Engineer: The target is a DUF4406 domain-containing protein from Pseudomonadota.

Target sequence: MSRHTHPPSILRIFVGCSPTYRNRRAIMEALGSIFIDTIEQQREYFYYACPAISEIFDDGMFNRDAFHELMPTSADDTTKAKDLKFAYIVIGGDDAFAAKIVSNVGSPDAILVRLS

Starting binder: SEEIRRVRLYYEAARESREELEREARELEPLFAPLRGYKKEEDVPPEKRAIWRRYKRVKHLIDIASFMEKEFGKLLAELLREEAERRRNGGGR

The two are predicted to dock like this:
Amino acid sequence: MSRHTHPPSILRIFVGCSPTYRNRRAIMEALGSIFIDTIEQQREYFYYACPAISEIFDDGMFNRDAFHELMPTSADDTTKAKDLKFAYIVIGGDDAFAAKIVSNVGSPDAILVRLS
Amino acid sequence: SEEIRRVRLYYEAARESREELEREARELEPLFAPLRGYKKEEDVPPEKRAIWRRYKRVKHLIDIASFMEKEFGKLLAELLREEAERRRNGGGR
Repeated sequence: MSRHTHPPSILRIFVGCSPTYRNRRAIMEALGSIFIDTIEQQREYFYYACPAISEIFDDGMFNRDAFHELMPTSADDTTKAKDLKFAYIVIGGDDAFAAKIVSNVGSPDAILVRLS
Repeated sequence: SEEIRRVRLYYEAARESREELEREARELEPLFAPLRGYKKEEDVPPEKRAIWRRYKRVKHLIDIASFMEKEFGKLLAELLREEAERRRNGGGR
């Protein structure tokens, strides 16, 4: 066994959308840009999303096998979210919503991607 | 358009990623097959845990890449339809 057979490190991405945010294209454009970056860095990645995103992607875009569900408002999920140390936090919503997401899932090194 | 070029790149990257991961899954399958019945890593014999973990992760990464391929494919088709409509209506500057 080679000493360098360890898998690439996992890059974790959180996607949070407010109940009124509906811009699927903006979400996918941001995910595509991040996806290219992670492939170019030879890293593997996991997605986490709040349940509201399933309402945006109900027409077949949402896949529970592809996304880990995370409720950023529960005490247990907030503790879990901070321990995951998300590299990217993608946010669709107004400033108040974004502040809540950053407070609940953010870490010092996270890259914030605000969707328009 | 620039958006079409970007989304095509995302689609092709997702497809290539899925294909590469599926090749890895096929290579791992003979090694994973005897381990298929274990539901938790802690139940797997210690010397087989790395194979079990990698196979499960590869299968999950395939699910992610497949989702991305599907959704970028849909978005690309939408953008191409809108481009064609703009050309018919004289609005594709």

Analyst: All structures and binding outcomes here are computed predictions, not measurements.

Engineer: What is the net effect of the binder swap Glu3→Arg?

Analyst: A predicted gain in binding. Glu3, in the first helix, sits near the target's Glu29, a like charge. Arginine packs against Glu29 and forms a salt bridge, which probably outweighs its own closeness to the target's Arg25. This design becomes the reference.

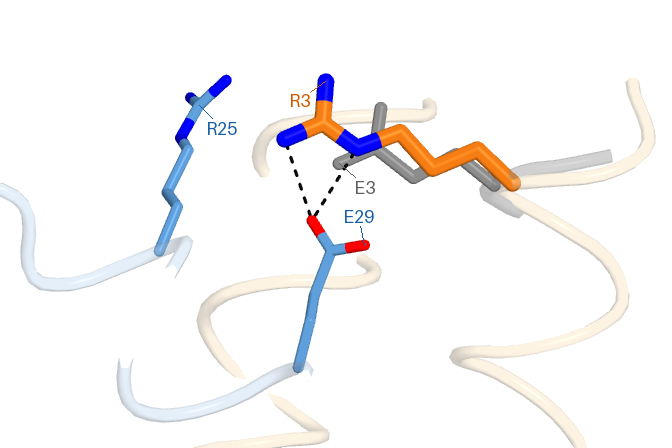
Glu3→Arg beside target Arg25 and Glu29, with the old side chain gray, the new one orange and target residues blue. Each close-up shows one of several predicted models, with close polar atoms joined by dashes; the description keeps to bonds found in a majority of the models.

Engineer: Tighter or looser binding after Ala13→Lys?

Analyst: Neither, really, as modelled. This first-helix position trades contact with the target's Phe35 for Ile36 and Ile39, apparently an even exchange. The reference keeps alanine.

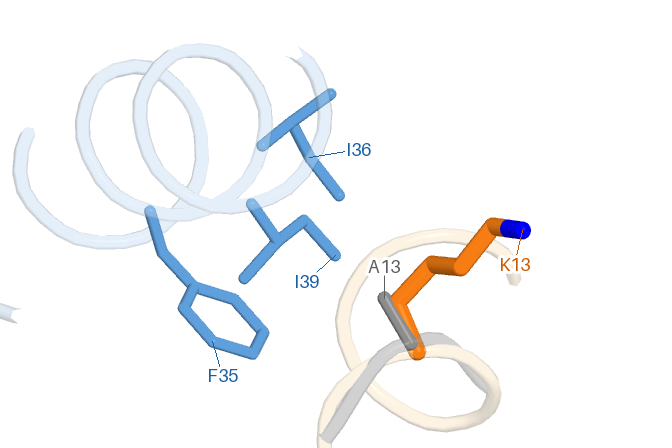
Ala13→Lys with target Phe35, Ile36 and Ile39.

Engineer: Does Tyr10→Asn + Arg57→Asn + Ile64→Val + Glu71→Asn damage the interface?

Analyst: Yes, predicted binding suffers greatly. In the second helix, Arg57 and Glu71 give up salt bridges to the target's Glu44 and Arg24. The smaller residues at 10 and 64 no longer reach its Ser33 and Tyr45. Any of these losses could contribute.

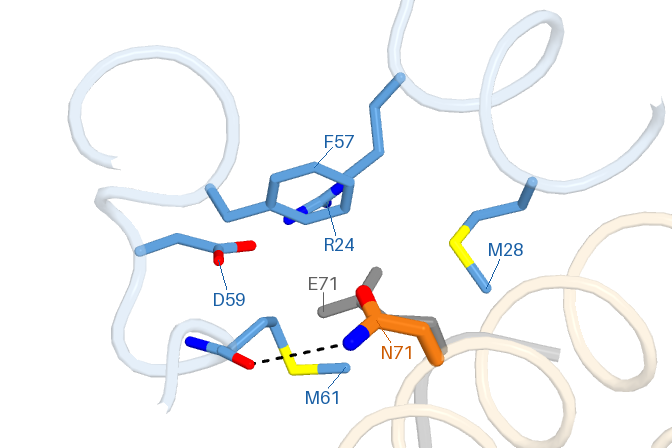
Glu71→Asn with target Arg24, Met28, Phe57 and Met61.

Engineer: Rate Tyr10→Gln + His60→Arg + Glu71→Tyr + Glu82→Ala as positive, negative or null for affinity.

Analyst: Strongly negative in the prediction, with no reliable placement of the binder. The swaps remove Tyr10's ring from the target's helix and the acids that pair with its Arg24 and Arg25, but what the replacements touch is unknown.

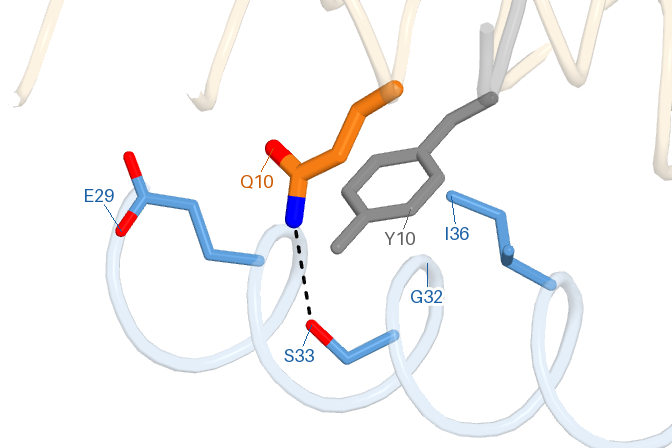
Tyr10→Gln with target Gly32, Ser33 and Ile36.

Engineer: After Arg54→Leu + Ile64→Lys + Glu71→Phe + Leu79→Phe, does the binder attach better?

Analyst: No, it is expected to attach far less well. Leu54 cannot pair with the target's Glu44, and Lys64 takes over that bridge while leaving its Tyr47 and Ala66. The binder shifts, losing bridges to target Arg24 and Glu29. Putting a charge at a hydrophobic position may be part of the cost.

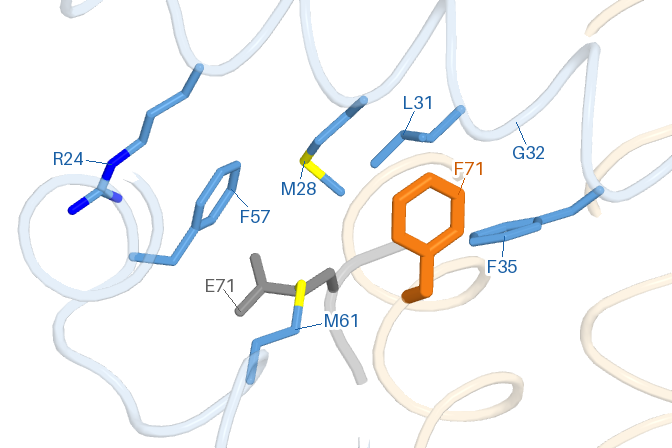
Glu71→Phe with target Arg24, Met28, Leu31 and Phe35.

Engineer: What does Arg54→Glu alone do to binding overall?

Analyst: It gives a predicted net loss. Arg54 bridges to Glu44 on a target strand, whereas glutamate finds no lasting partner. That acidic spot seems to favor a positive neighbor.

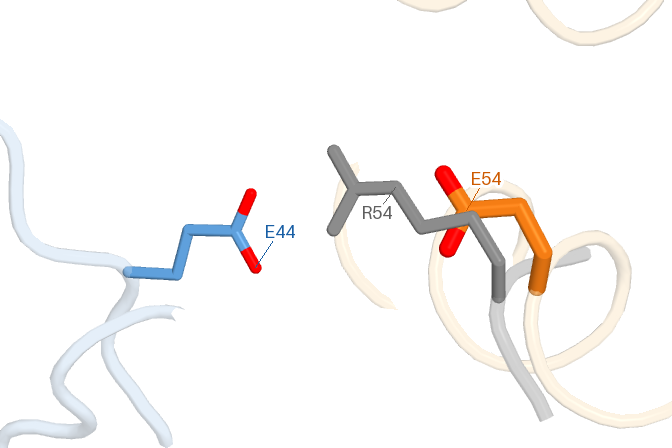
Arg54→Glu with target Glu44.

Engineer: Is binding tighter or looser with Ala14→Glu + Arg57→Ala + Ala65→Met + Phe72→Pro?

Analyst: Much looser, by prediction, and no dependable bound arrangement emerges. In the reference, Phe72 rests on the target's Met28 and Gly32, and Arg57 pairs with its Glu44. Both side chains go, and proline may also disrupt the second helix.

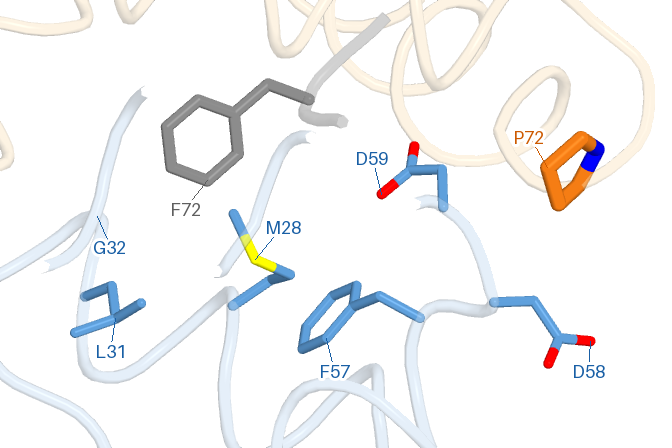
Phe72→Pro, overlaid on the reference pose, with target Met28, Leu31 and Gly32.

Engineer: Does Leu61→Tyr + Met68→Ile + Glu71→Trp + Lys74→Tyr harm the interface?

Analyst: Yes, modelled binding suffers badly. Tyr61 gains a hydrogen bond to the target's Tyr45 backbone, but residue 68 loses its Leu31 and Tyr47. The bridges from Glu71 and Arg3 to target Arg24 and Glu29 also vanish. Added aromatic contacts apparently do not compensate.

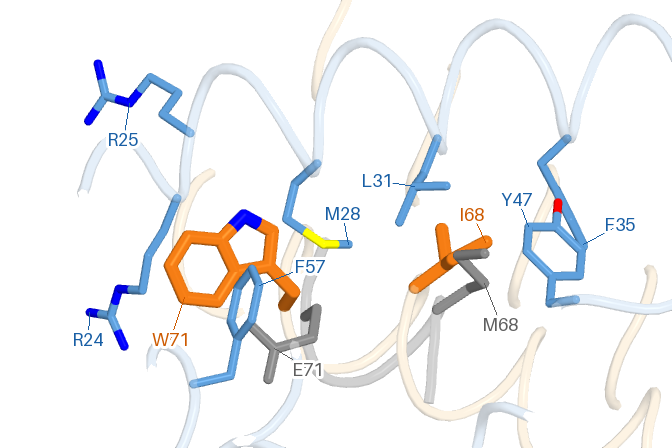
Glu71→Trp + Met68→Ile with target Arg24, Met28, Phe35 and Tyr47.

Engineer: Is Arg3→Gln + Tyr10→Arg + Glu71→Asp + Glu82→Tyr positive, negative or null for affinity?

Analyst: Very negative, as computed, and the binder's position is uncertain. Arg3 and Glu82 lose the charges that pair with the target's Glu29 and Arg25, while Tyr10's ring goes and the acid at 71 shortens. No single swap can be blamed.

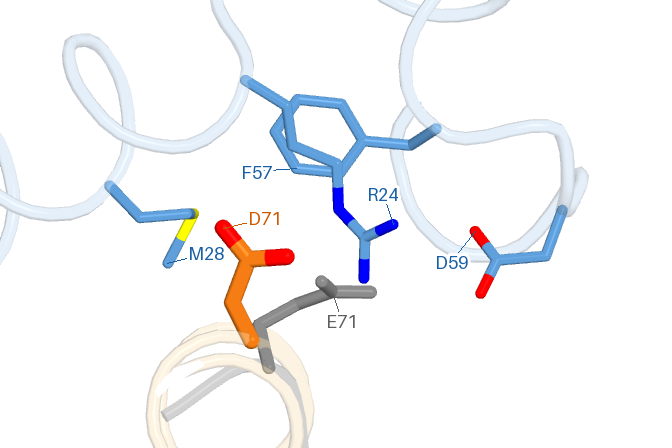
Glu71→Asp, overlaid on the reference pose, with target Arg24, Met28, Phe57 and Asp59.

Engineer: Does the binder attach better with Arg3→Phe?

Analyst: No, less well in the prediction. Phenylalanine lies against the target's Arg25 and Glu29 but cannot form a salt bridge. Arginine outperforms both it and glutamate, suggesting that positive charge matters here beyond packing.

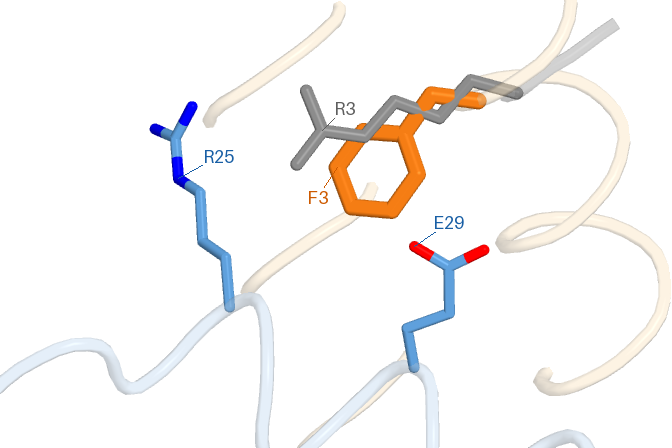
Arg3→Phe with target Arg25 and Glu29.

Engineer: What is the net effect of His60→Ser + Phe67→Tyr + Glu71→Tyr + Leu75→Thr?

Analyst: A large predicted loss. Ser60 lacks histidine's hydrogen bonds to the target's His68 and Asp65 backbone. The binder moves, and its Tyr67 leaves the aromatic cluster of target Phe57, Phe62 and Phe67. The bridge from Glu71 to target Arg24 is gone too.

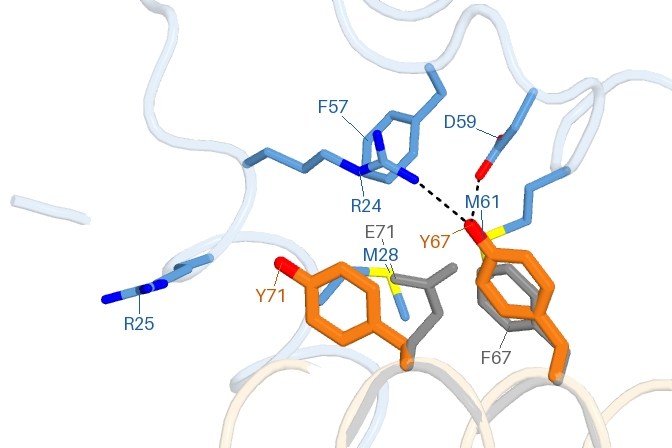
Phe67→Tyr + Glu71→Tyr, with the reference overlaid on the new pose, near target Arg24, Met28, Phe57 and Met61.

Engineer: Tighter or looser after Ala13→Glu + Ile64→Ala + Phe67→Tyr + Glu78→Gln?

Analyst: Far looser, as modelled. Ala64 only grazes the target's Tyr45, and Gln78 loses the bridge to its Arg25. Tyr67 again leaves the aromatic cluster, so its hydroxyl may suit that oily patch poorly, though neither design isolates it.

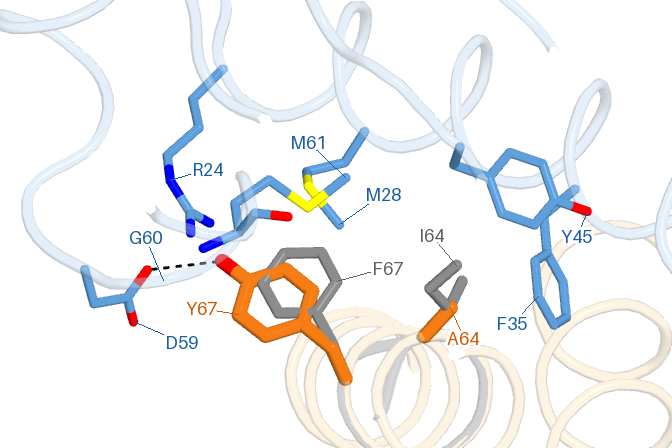
Phe67→Tyr + Ile64→Ala, with the reference overlaid on the new pose, near target Tyr45, Gly60 and Met61.

Engineer: Does Ser17→Thr + Glu20→Ala + Met68→Leu + Lys74→Met damage the interface?

Analyst: No, it is predicted to benefit binding. Threonine, with its extra methyl group, settles against the target's Phe35 and Tyr45, which serine only brushes, and binder Leu61 gains a backbone hydrogen bond to that tyrosine. Leu68 keeps target Phe35 but loses Leu31 and Tyr47, while Ala20 and Met74 make little or no contact. Thr17 is a plausible contributor, but the credit belongs to the set, and all four swaps enter the reference.

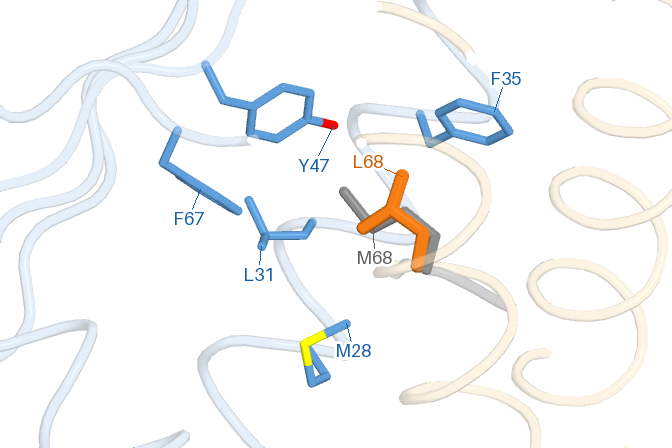
Met68→Leu with target Leu31, Phe35 and Tyr47.

Engineer: How does Ala65→Tyr rate for affinity: positive, negative or null?

Analyst: Negative, by prediction. Alanine hardly reaches the target, while tyrosine contacts its Phe35 and Tyr45. However, binder Thr17 loses both, and Leu61 loses its backbone hydrogen bond. The ring seems to displace useful contacts.

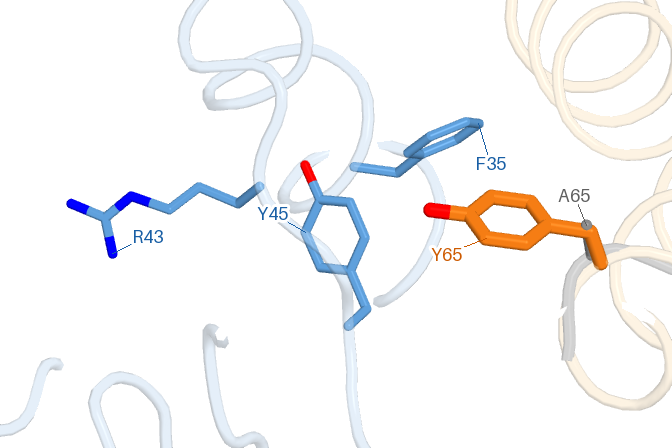
Ala65→Tyr with target Phe35, Arg43 and Tyr45.

Engineer: Is attachment better after Ala13→Leu + Thr17→Val + His60→Ile + Leu68→Ile?

Analyst: No, it is expected to be much weaker. Leu13 and Ile68 lose the target's Phe35, and Val17 loses its Tyr45. Ile60 still meets target Phe46, but its side chain cannot hydrogen-bond to the Asp65 backbone. Hydrophobicity alone seems no substitute for fit.

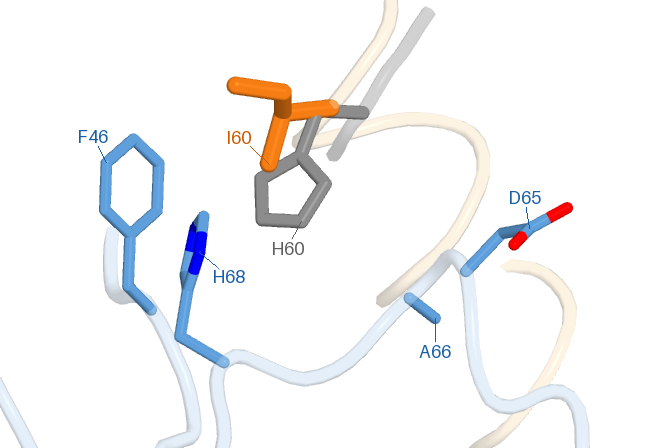
His60→Ile with target Phe46, Asp65, Ala66 and His68.

Engineer: What is the net result of Glu71→Arg?

Analyst: A large loss in predicted binding. Arginine keeps the packing against the target's Met28 and Phe57 and even bridges to its Asp59, but it faces Arg24 with a like charge. Farther away, binder Arg54 loses its bridge to target Glu44. Pairing with Arg24 appears more valuable than pairing with Asp59.

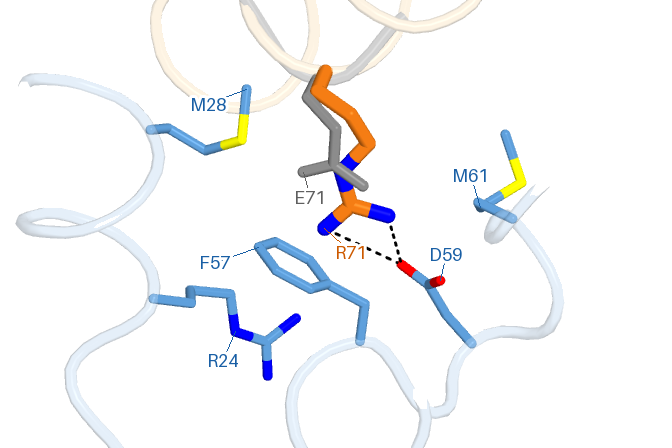
Glu71→Arg with target Arg24, Met28, Phe57 and Asp59.

Engineer: Tighter or looser with Leu21→Ile + His60→Asn + Asp63→Met + Leu68→Asn?

Analyst: Neither, really, in the prediction. Asn68 hydrogen-bonds to the target's Tyr45 and Tyr47, and Met63 rests against its Asp65. These may offset the loss of His60's hydrogen bond and Thr17's packing. Ile21 makes no lasting contact, and the reference stays as it is.

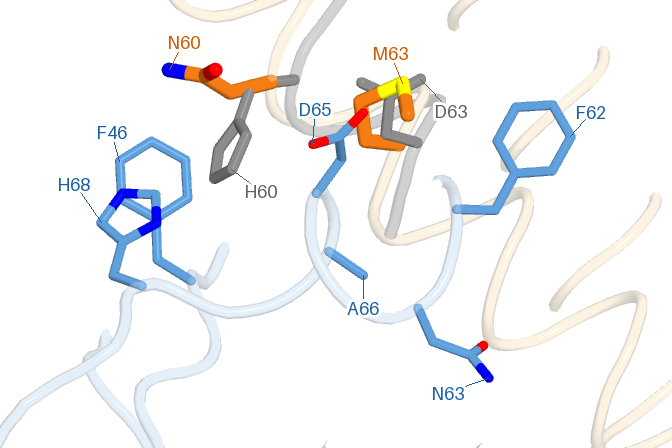
His60→Asn + Asp63→Met with target Phe46, Asp65 and Ala66.

Engineer: Which design is best overall?

Analyst: The predictions favor the reference carrying Glu3→Arg + Ser17→Thr + Glu20→Ala + Met68→Leu + Lys74→Met. It is expected to bind better than the start, and its interface is modelled with confidence.

Final binder: SERIRRVRLYYEAARETREALEREARELEPLFAPLRGYKKEEDVPPEKRAIWRRYKRVKHLIDIASFLEKEFGMLLAELLREEAERRRNGGGR

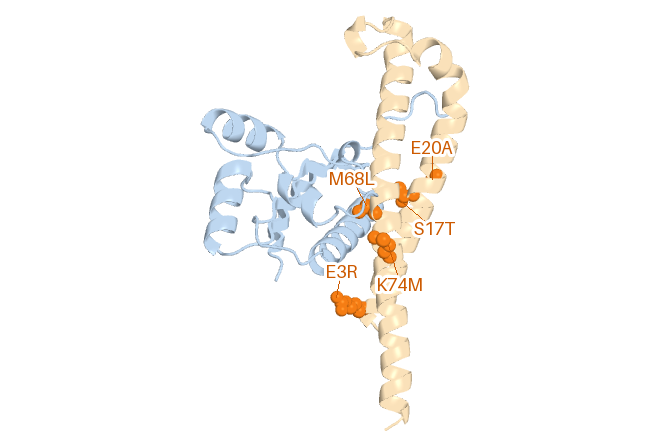
The final complex, with the target pale blue, the binder pale orange and side chains that differ from the start as orange spheres.

Engineer: What does this target want from a binder?

Analyst: The predictions favor matched charges around a hydrophobic center. Single swaps give the clearest support for binder Arg3 facing target Glu29, Arg54 facing Glu44, and Glu71 facing Arg24. The binder's Arg6 and Arg57 add bridges to the same target acids, while its Glu78 and Glu82 pair with target Arg25.

In the center, the favored design has aromatic Tyr10 and Phe72 on the target's helix, hydrophobic Leu61 and Ile64 along its strand, Phe67 in its aromatic cluster, and compact Thr17 beside its Phe35 and Tyr45. That evidence is less direct, coming from contacts and combined swaps. Binder positions 60 and 68 carry histidine and leucine, though both accept asparagine in one combination, and position 13 tolerates lysine.

The predictions argue against reversing the paired charges, replacing Arg3 with a neutral ring or crowding binder position 65. More tentatively, they disfavor shrinking or charging Ile64, adding a hydroxyl to the binder's Phe67, and putting proline in the second helix.